Designing a minibinder against a Thermaceae inorganic diphosphatase

The starting design is a 77-residue minibinder that rests its second helix and first strand against its target, an inorganic diphosphatase from Thermaceae.

Target sequence: MRAKMLVEWSLGTAERYSWDGERLVPKEPPWRPEWGLAPVNYGLIPGYHNPADHDTLDAIWAGREPVPVGSWLEGEVLGMIWVSDGDHKIILGHPQNLSDLDLGVLWQWFRKRQPRLASAEEAEAFVRSL

Starting binder sequence: MSKEERTAIEVNKKAKELGFKVSLEEMVTLIKLMANYFSNAKKAGESAEVLLSFQSKPGRKLVVKQDKKGKITVFEK

Backbone model:
Amino acid sequence: MRAKMLVEWSLGTAERYSWDGERLVPKEPPWRPEWGLAPVNYGLIPGYHNPADHDTLDAIWAGREPVPVGSWLEGEVLGMIWVSDGDHKIILGHPQNLSDLDLGVLWQWFRKRQPRLASAEEAEAFVRSL
Amino acid sequence: MSKEERTAIEVNKKAKELGFKVSLEEMVTLIKLMANYFSNAKKAGESAEVLLSFQSKPGRKLVVKQDKKGKITVFEK
């Protein structure tokens, strides 16, 4: 399955944005994890609504390079980070770059949400259910 | 054959013995997704583990654990 994501928070930056349906706006008050910087290129997949958090489906890009906020990325659904509250994160990227993602930093980020790794097949089934 | 592919074969054999339904291709992808985390943990002298979730056993988790020396063990939780 291929999908497109909009980058809301660029890897290694403190400045987080939110898509309001028309534009990217700074998150107010600024939301920051306890380490302050984005552990990944993070954003959303437009057109999919996650009922668990009443918000657009979230995505994490499997890559090592920062991608500017507002950029569009297209790739394969590679897997999913399952979390206990149902606000699961789709892992999107290119198959040749799978090892560019550091799950250790993500496990630290989601540590209170019982994170699990789910396969591309599981992730695709979840996306199709939305 | 890559290190991740060899690891995936071993993990998938144990997963099947435990009753998890997962293709080798899916397991290769999962092992590649955790490879950097495991490599960094080993370099730091730390153990690491990842819990895997599958629809074939939705109430159960496959645990892939790496010790400080890089040895992989697999069990159900």

Every structure here is modelled, and every effect on binding is a computed judgment of the interface rather than a measurement.

On the binder's second helix, Thr29, Lys32 and Leu33 gather around target Leu98. Leu30 and Leu33 meet target Leu117, Tyr37 lies against target Leu103 and Gly104, and Glu26 hydrogen bonds to target Ser119. The binder's first strand pairs with a target strand through backbone hydrogen bonds from Leu51 and Ser53 to Leu117. Binder Gln55, in the following loop, meets target Glu122, while binder Lys61, on the second strand, sits against target Arg116. Throughout, residues numbered 78 or higher belong to the target and the rest to the binder. Each variant is compared with its parent, the best design so far.

1. Problem: What does Leu51Glu do on the binder's first strand? Solution: It is predicted to strengthen binding, and the variant becomes the parent. Leu51 packs against target Arg116, whereas glutamate gives up that packing and keeps the backbone hydrogen bond to Leu117. Elsewhere, Glu26 loses its packing with Glu121 and Asn40 its hydrogen bond to Asp102. A negative side chain plausibly suits the neighbourhood of a positive arginine, although this model shows no salt bridge between them.

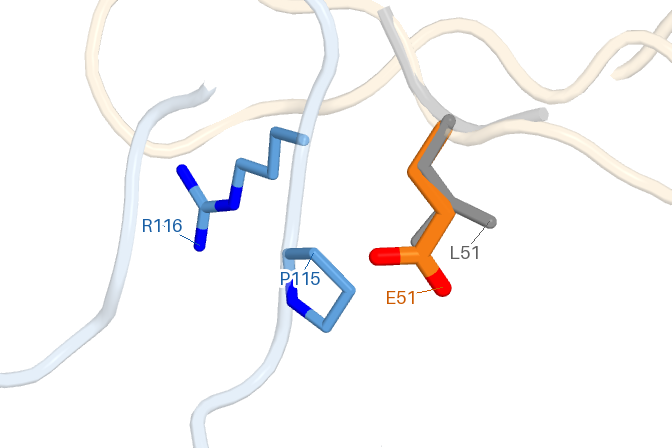
Leu51Glu, with the old side chain in gray, the new one in orange, and target Pro115 and Arg116 in blue. In every panel, a dashed line is a polar contact in that particular model; the text follows the consensus of the predictions, so the two can differ.

2. Problem: How does Gln55Leu fare in the binder's loop? Solution: Predicted binding is about the same, so the parent stays. Leucine still rests against target Glu122 but loses the backbone hydrogen bond to it, and Glu26 stops packing against Ser119. These losses appear to cost little in this setting.

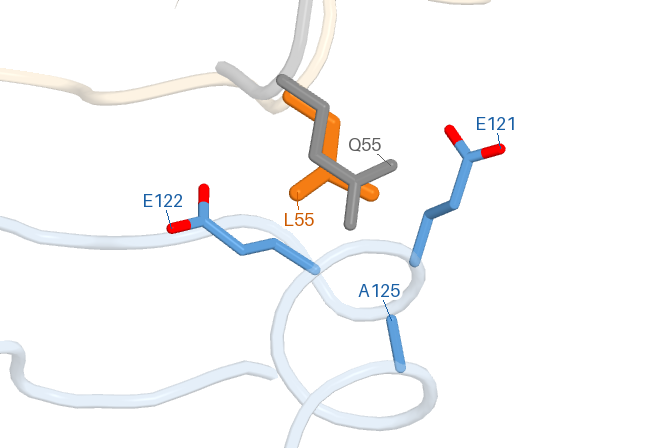
Gln55Leu beside target Glu121, Glu122 and Ala125.

3. Problem: What follows from Val50Ala on the first strand? Solution: The variant is expected to be a far weaker binder and is set aside. In the parent, valine nestles against target Trp107 and Leu117, while alanine only grazes Trp107. Removing two methyl groups probably leaves this hydrophobic patch poorly filled, right beside the paired strands.

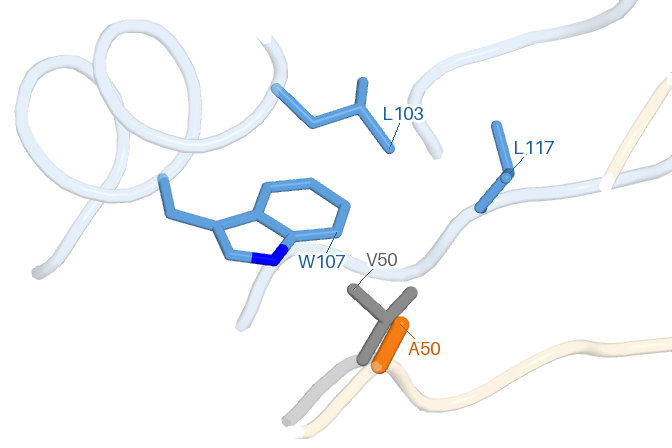
Val50Ala with target Leu103, Trp107 and Leu117.

4. Problem: What is the effect of Leu52Ile, further along the same strand? Solution: This mutation is predicted to weaken binding, so Leu52 stays. Both isomers touch target Leu117, but their surroundings differ. Leu33 loses contact with Leu117, Val50 loses Trp107, and Gln55 loses its backbone hydrogen bond to Glu122. New hydrogen bonds form from Glu26, Asn40 and Ser53. Isoleucine branches closer to the backbone, which may disturb hydrophobic packing that those polar contacts cannot replace.

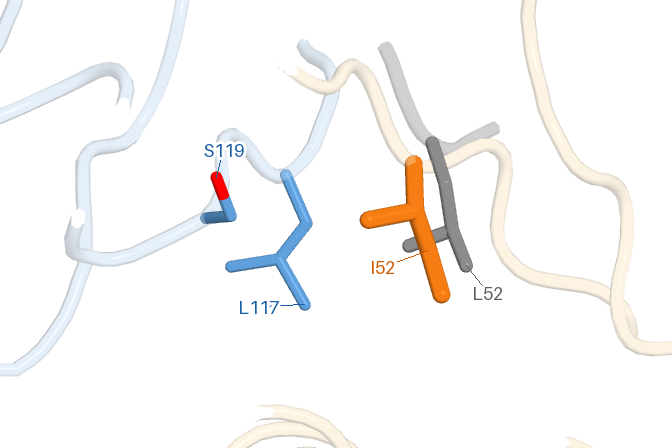
Leu52Ile with target Leu117 and Ser119.

5. Problem: How does the design respond to Lys32Met on the second helix? Solution: A much weaker binder is expected, and the parent is retained. Lys32 lies against target Leu98, but with methionine the binder cannot be placed reliably on the target, so there are no new contacts to interpret. Methionine might seem a natural partner for leucine, and the parent's contacts do not explain so large a drop.

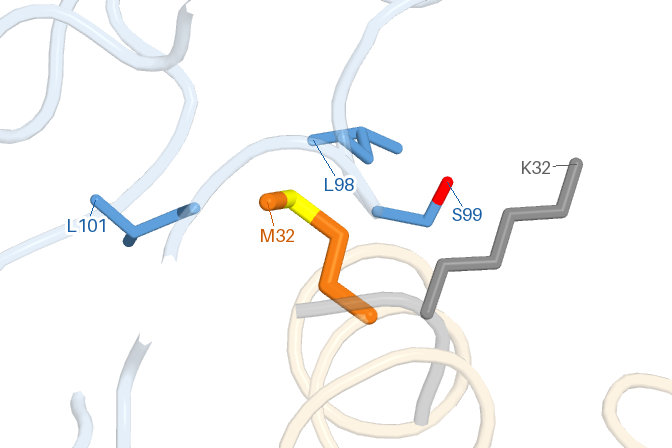
Lys32Met, overlaid on the parent's pose, with target Leu98, Ser99 and Leu101.

6. Problem: What does Lys61Tyr do on the second strand? Solution: The variant is expected to be a stronger binder and becomes the parent, carrying Leu51Glu with it. Lysine holds a positive charge close to target Arg116. Tyrosine keeps the packing against that arginine and adds a hydrogen bond, and Glu51 now packs against Arg116 too. The gain probably comes from replacing repulsion with a compatible polar contact.

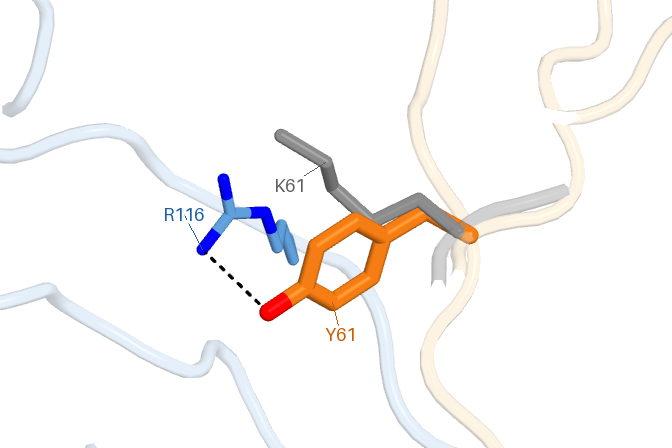
Lys61Tyr beside target Arg116.

7. Problem: How does Leu33Tyr fare on the second helix? Solution: It is predicted to weaken binding and is dropped. Leucine sits among target Ile91, Leu98 and Leu117. Tyrosine keeps those partners, reaches Leu101 and hydrogen bonds to the backbone of Leu78, but binder Val50 loses contact with Leu117. The larger ring may crowd the hydrophobic centre, gaining contacts at a neighbour's expense.

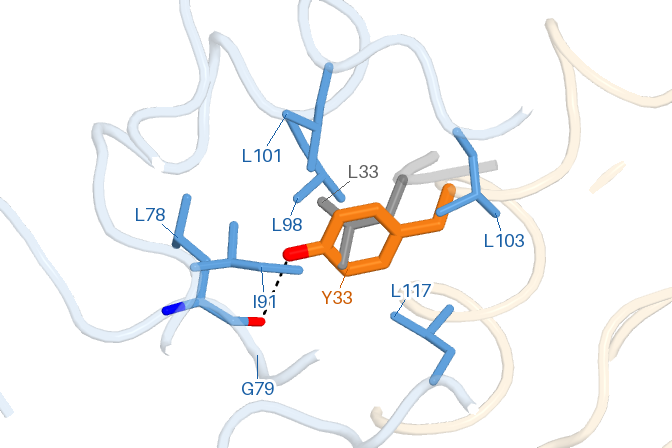
Leu33Tyr among target Leu78, Ile91, Leu98, Leu101 and Leu117.

8. Problem: What happens with Gln55Trp in the loop? Solution: No real change in binding is predicted, and the parent stands. Tryptophan preserves glutamine's packing and backbone hydrogen bond with target Glu122, adds further hydrogen bonds to that residue, and reaches Phe126. The contacts do not explain why these additions bring no benefit.

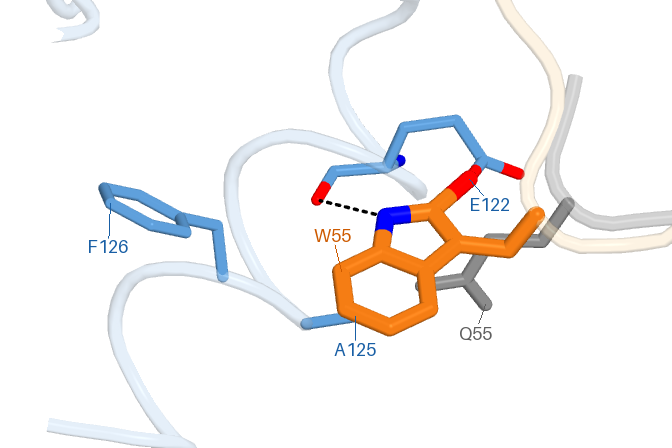
Gln55Trp with target Glu122, Ala125 and Phe126.

9. Problem: What is the effect of Glu51Gln on the first strand? Solution: The variant is expected to bind about as well as the parent, which keeps Glu51. In this parent, glutamate forms a salt bridge with target Arg116. Glutamine substitutes a hydrogen bond and retains both the packing and the backbone bond to Leu117, while Tyr61 loses its hydrogen bond to Arg116. With Tyr61 present, a neutral polar partner for the arginine seems sufficient.

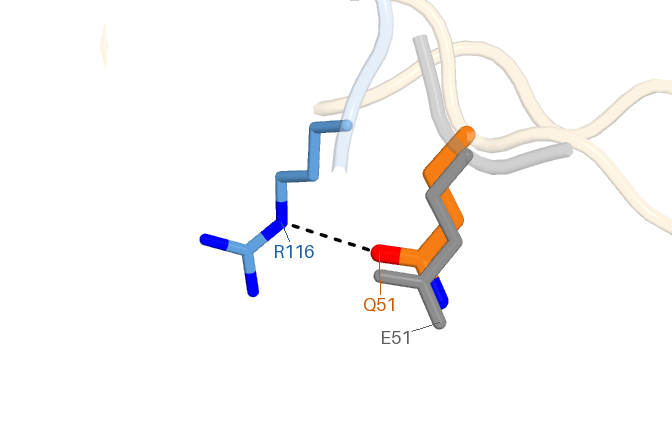
Glu51Gln beside target Arg116.

10. Problem: What does Ser53Lys do on the same strand? Solution: Predicted binding holds level, and the mutation is not kept. The backbone hydrogen bond to target Leu117 survives, and lysine reaches Trp82, while Glu51 loses its packing against Arg116. Strand pairing uses the main chain, which may be why such different side chains both fit.

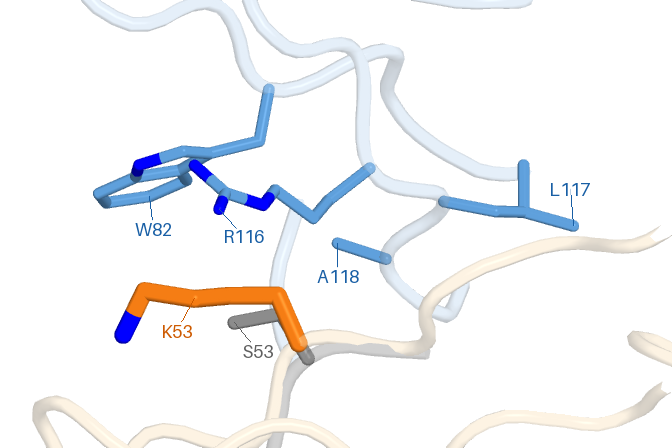
Ser53Lys with target Trp82, Arg116, Leu117 and Ala118.

11. Problem: How does Phe54Leu fare in the loop? Solution: It is predicted neither to strengthen nor to weaken binding, so Phe54 remains. Both residues merely brush target Glu122, suggesting that the aromatic ring contributes little to this parent's interface.

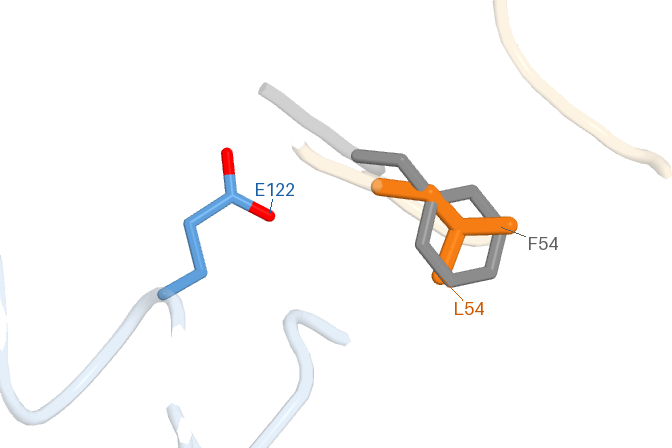
Phe54Leu near target Glu122.

12. Problem: What about Phe54Gln, a polar residue at the same position? Solution: A comparable binder is expected, and the parent is unchanged. A glancing contact with target Glu122 becomes a backbone hydrogen bond. Met34 gains contact with Leu117, and Ser53 with Trp82 and Ala118, but Leu52 leaves Leu117 and Gln55 no longer packs against Glu122. The gains and losses may roughly cancel.

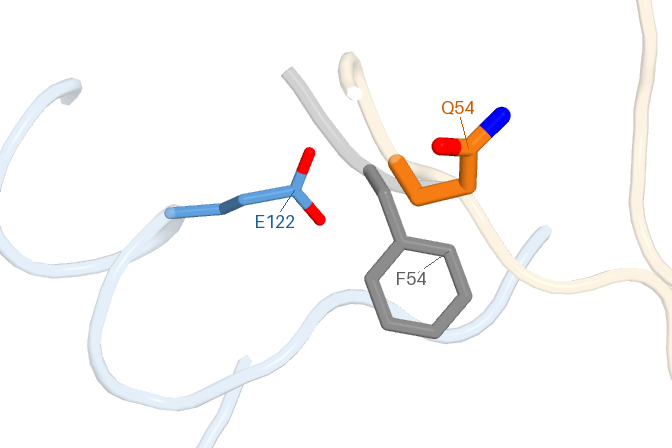
Phe54Gln near target Glu122.

13. Problem: What follows from Glu26Ile on the second helix? Solution: Binding is predicted to stay much the same, so Glu26 is retained. Glutamate packs against and hydrogen bonds to target Ser119, but lies near the negative Glu121 and Glu122. Isoleucine instead rests against Glu121, and Phe54 gains a backbone hydrogen bond to Glu122. Relief from repulsion may offset the lost Ser119 contacts.

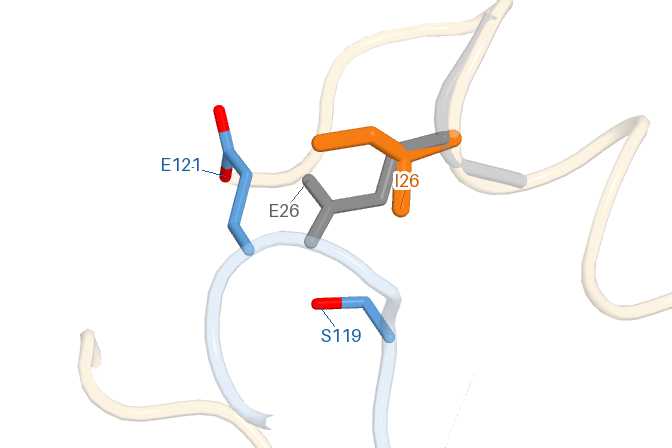
Glu26Ile with target Ser119 and Glu121.

14. Problem: What does Gln55Tyr do in the loop? Solution: The variant is expected to match the parent and is not carried forward. Tyrosine keeps glutamine's contacts with target Glu122, adds a hydrogen bond to its backbone and touches Ala125. As with tryptophan, an aromatic residue makes extra contacts here without a predicted gain.

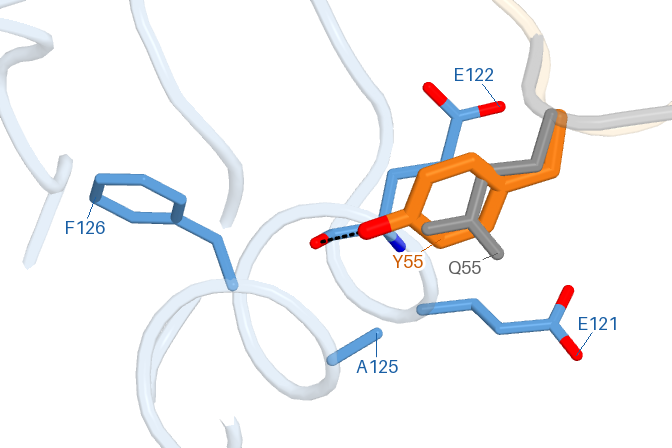
Gln55Tyr with target Glu121, Glu122, Ala125 and Phe126.

15. Problem: How does Gln55Leu fare in the loop of the current parent? Solution: It is predicted to strengthen binding and joins Leu51Glu and Lys61Tyr in the new parent. Leucine gives up the backbone hydrogen bond to target Glu122 and lies along the helix bearing Glu121, Glu122 and Ala125. Binder Ser53 gains packing with Ala118, a hydrogen bond to Glu122 and a backbone hydrogen bond with Ser119, while Glu26 is no longer close to Glu122. The extended strand pairing is a plausible source of the gain. The same mutation is neutral in variant 2, before Lys61Tyr, so its value appears to depend on the rest of the binder.

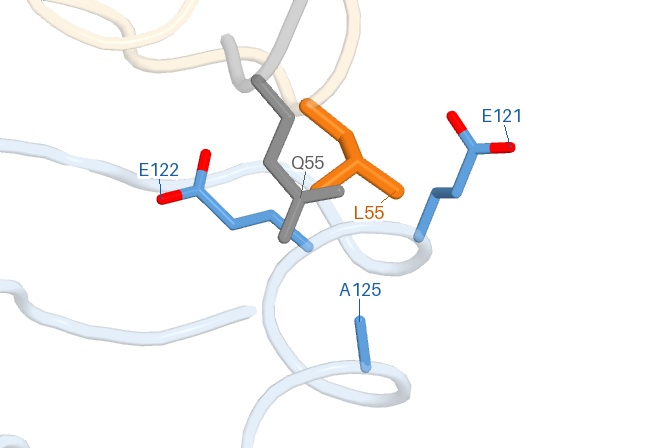
Gln55Leu with target Glu121, Glu122 and Ala125.

16. Problem: What is the effect of Glu26Lys on the second helix? Solution: A weaker binder is expected, so Glu26 stays. Reversing the charge near target Glu121 looks attractive, but lysine hardly reaches it. The hydrogen bond and packing with Ser119 disappear, and Leu55 loses contact with Ala125. Isoleucine also gives up Ser119, without penalty in the earlier parent, so the trouble may be that lysine offers little in return.

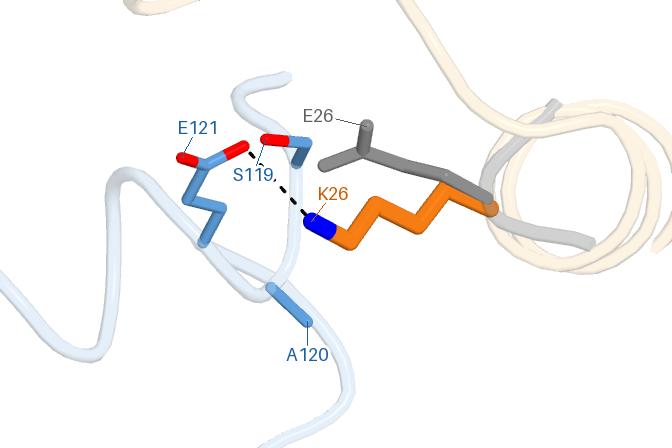
Glu26Lys with target Ser119, Ala120 and Glu121.

17. Problem: What happens with Val50Met on the first strand? Solution: Predicted binding is essentially unchanged, and valine is kept. Methionine holds on to target Trp107 and Leu117 and adds Leu103, but Tyr37 loses Leu103 and Trp107. Glu26, Thr29 and Asn36 gain contacts elsewhere. The longer side chain seems to take over surface that Tyr37 already covers.

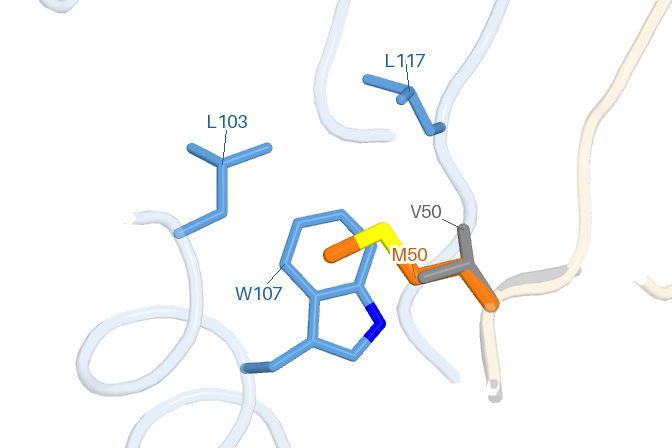
Val50Met with target Leu103, Trp107 and Leu117.

18. Problem: What does Leu55Ile do in the loop? Solution: The variant is expected to be an equally good binder, and Leu55 remains. Isoleucine lies against target Glu121 and Glu122 but no longer reaches Ala125. This suggests that touching Ala125 is not essential to leucine's advantage.

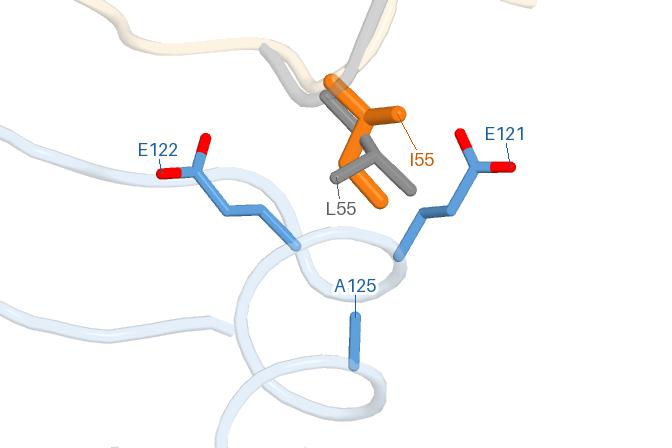
Leu55Ile with target Glu121, Glu122 and Ala125.

The best design overall carries Leu51Glu, Gln55Leu and Lys61Tyr. It is expected to be a far stronger binder than the starting design, and its interface is modelled with confidence.

Final binder sequence: MSKEERTAIEVNKKAKELGFKVSLEEMVTLIKLMANYFSNAKKAGESAEVELSFLSKPGRYLVVKQDKKGKITVFEK

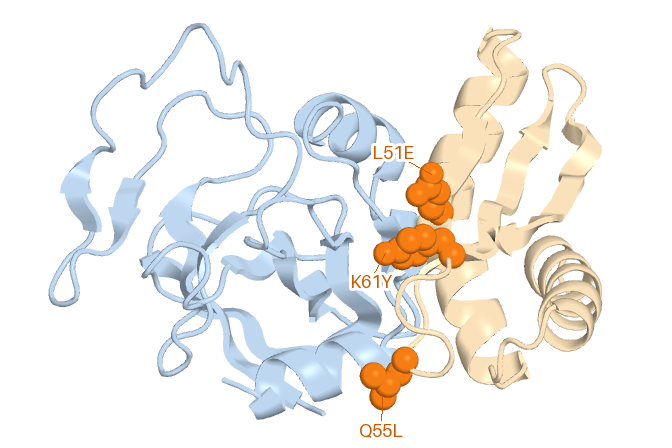
The whole final complex, with the target in pale blue, the binder in pale orange and the side chains that differ from the start as orange spheres.

The predictions favor a binder that pairs a strand with the target's backbone at Leu117 and Ser119 and covers the hydrophobic surface formed by Ile91, Leu98, Leu103, Trp107 and Leu117. Binder positions 51 and 53 supply the pairing, while Thr29, Leu30, Lys32, Leu33, Tyr37, Val50 and Leu52 supply the cover. Fit appears to matter here: the predictions prefer leucine at 33 and 52, valine or methionine at 50, and lysine at 32.

Around that centre, they favor polar partners for target Arg116, namely glutamate or glutamine at binder position 51 and tyrosine at 61. With Glu51 and Tyr61 in place, leucine or isoleucine at 55 suits the target helix at Glu121 and Glu122. Binder positions 53 and 54 tolerate the substitutions tried, and position 26 accepts glutamate or isoleucine. The predictions argue against lysine at 26 or 61, alanine at 50, isoleucine at 52, methionine at 32 and tyrosine at 33, and more broadly against adding hydrogen bonds at the cost of the hydrophobic packing around target Leu117.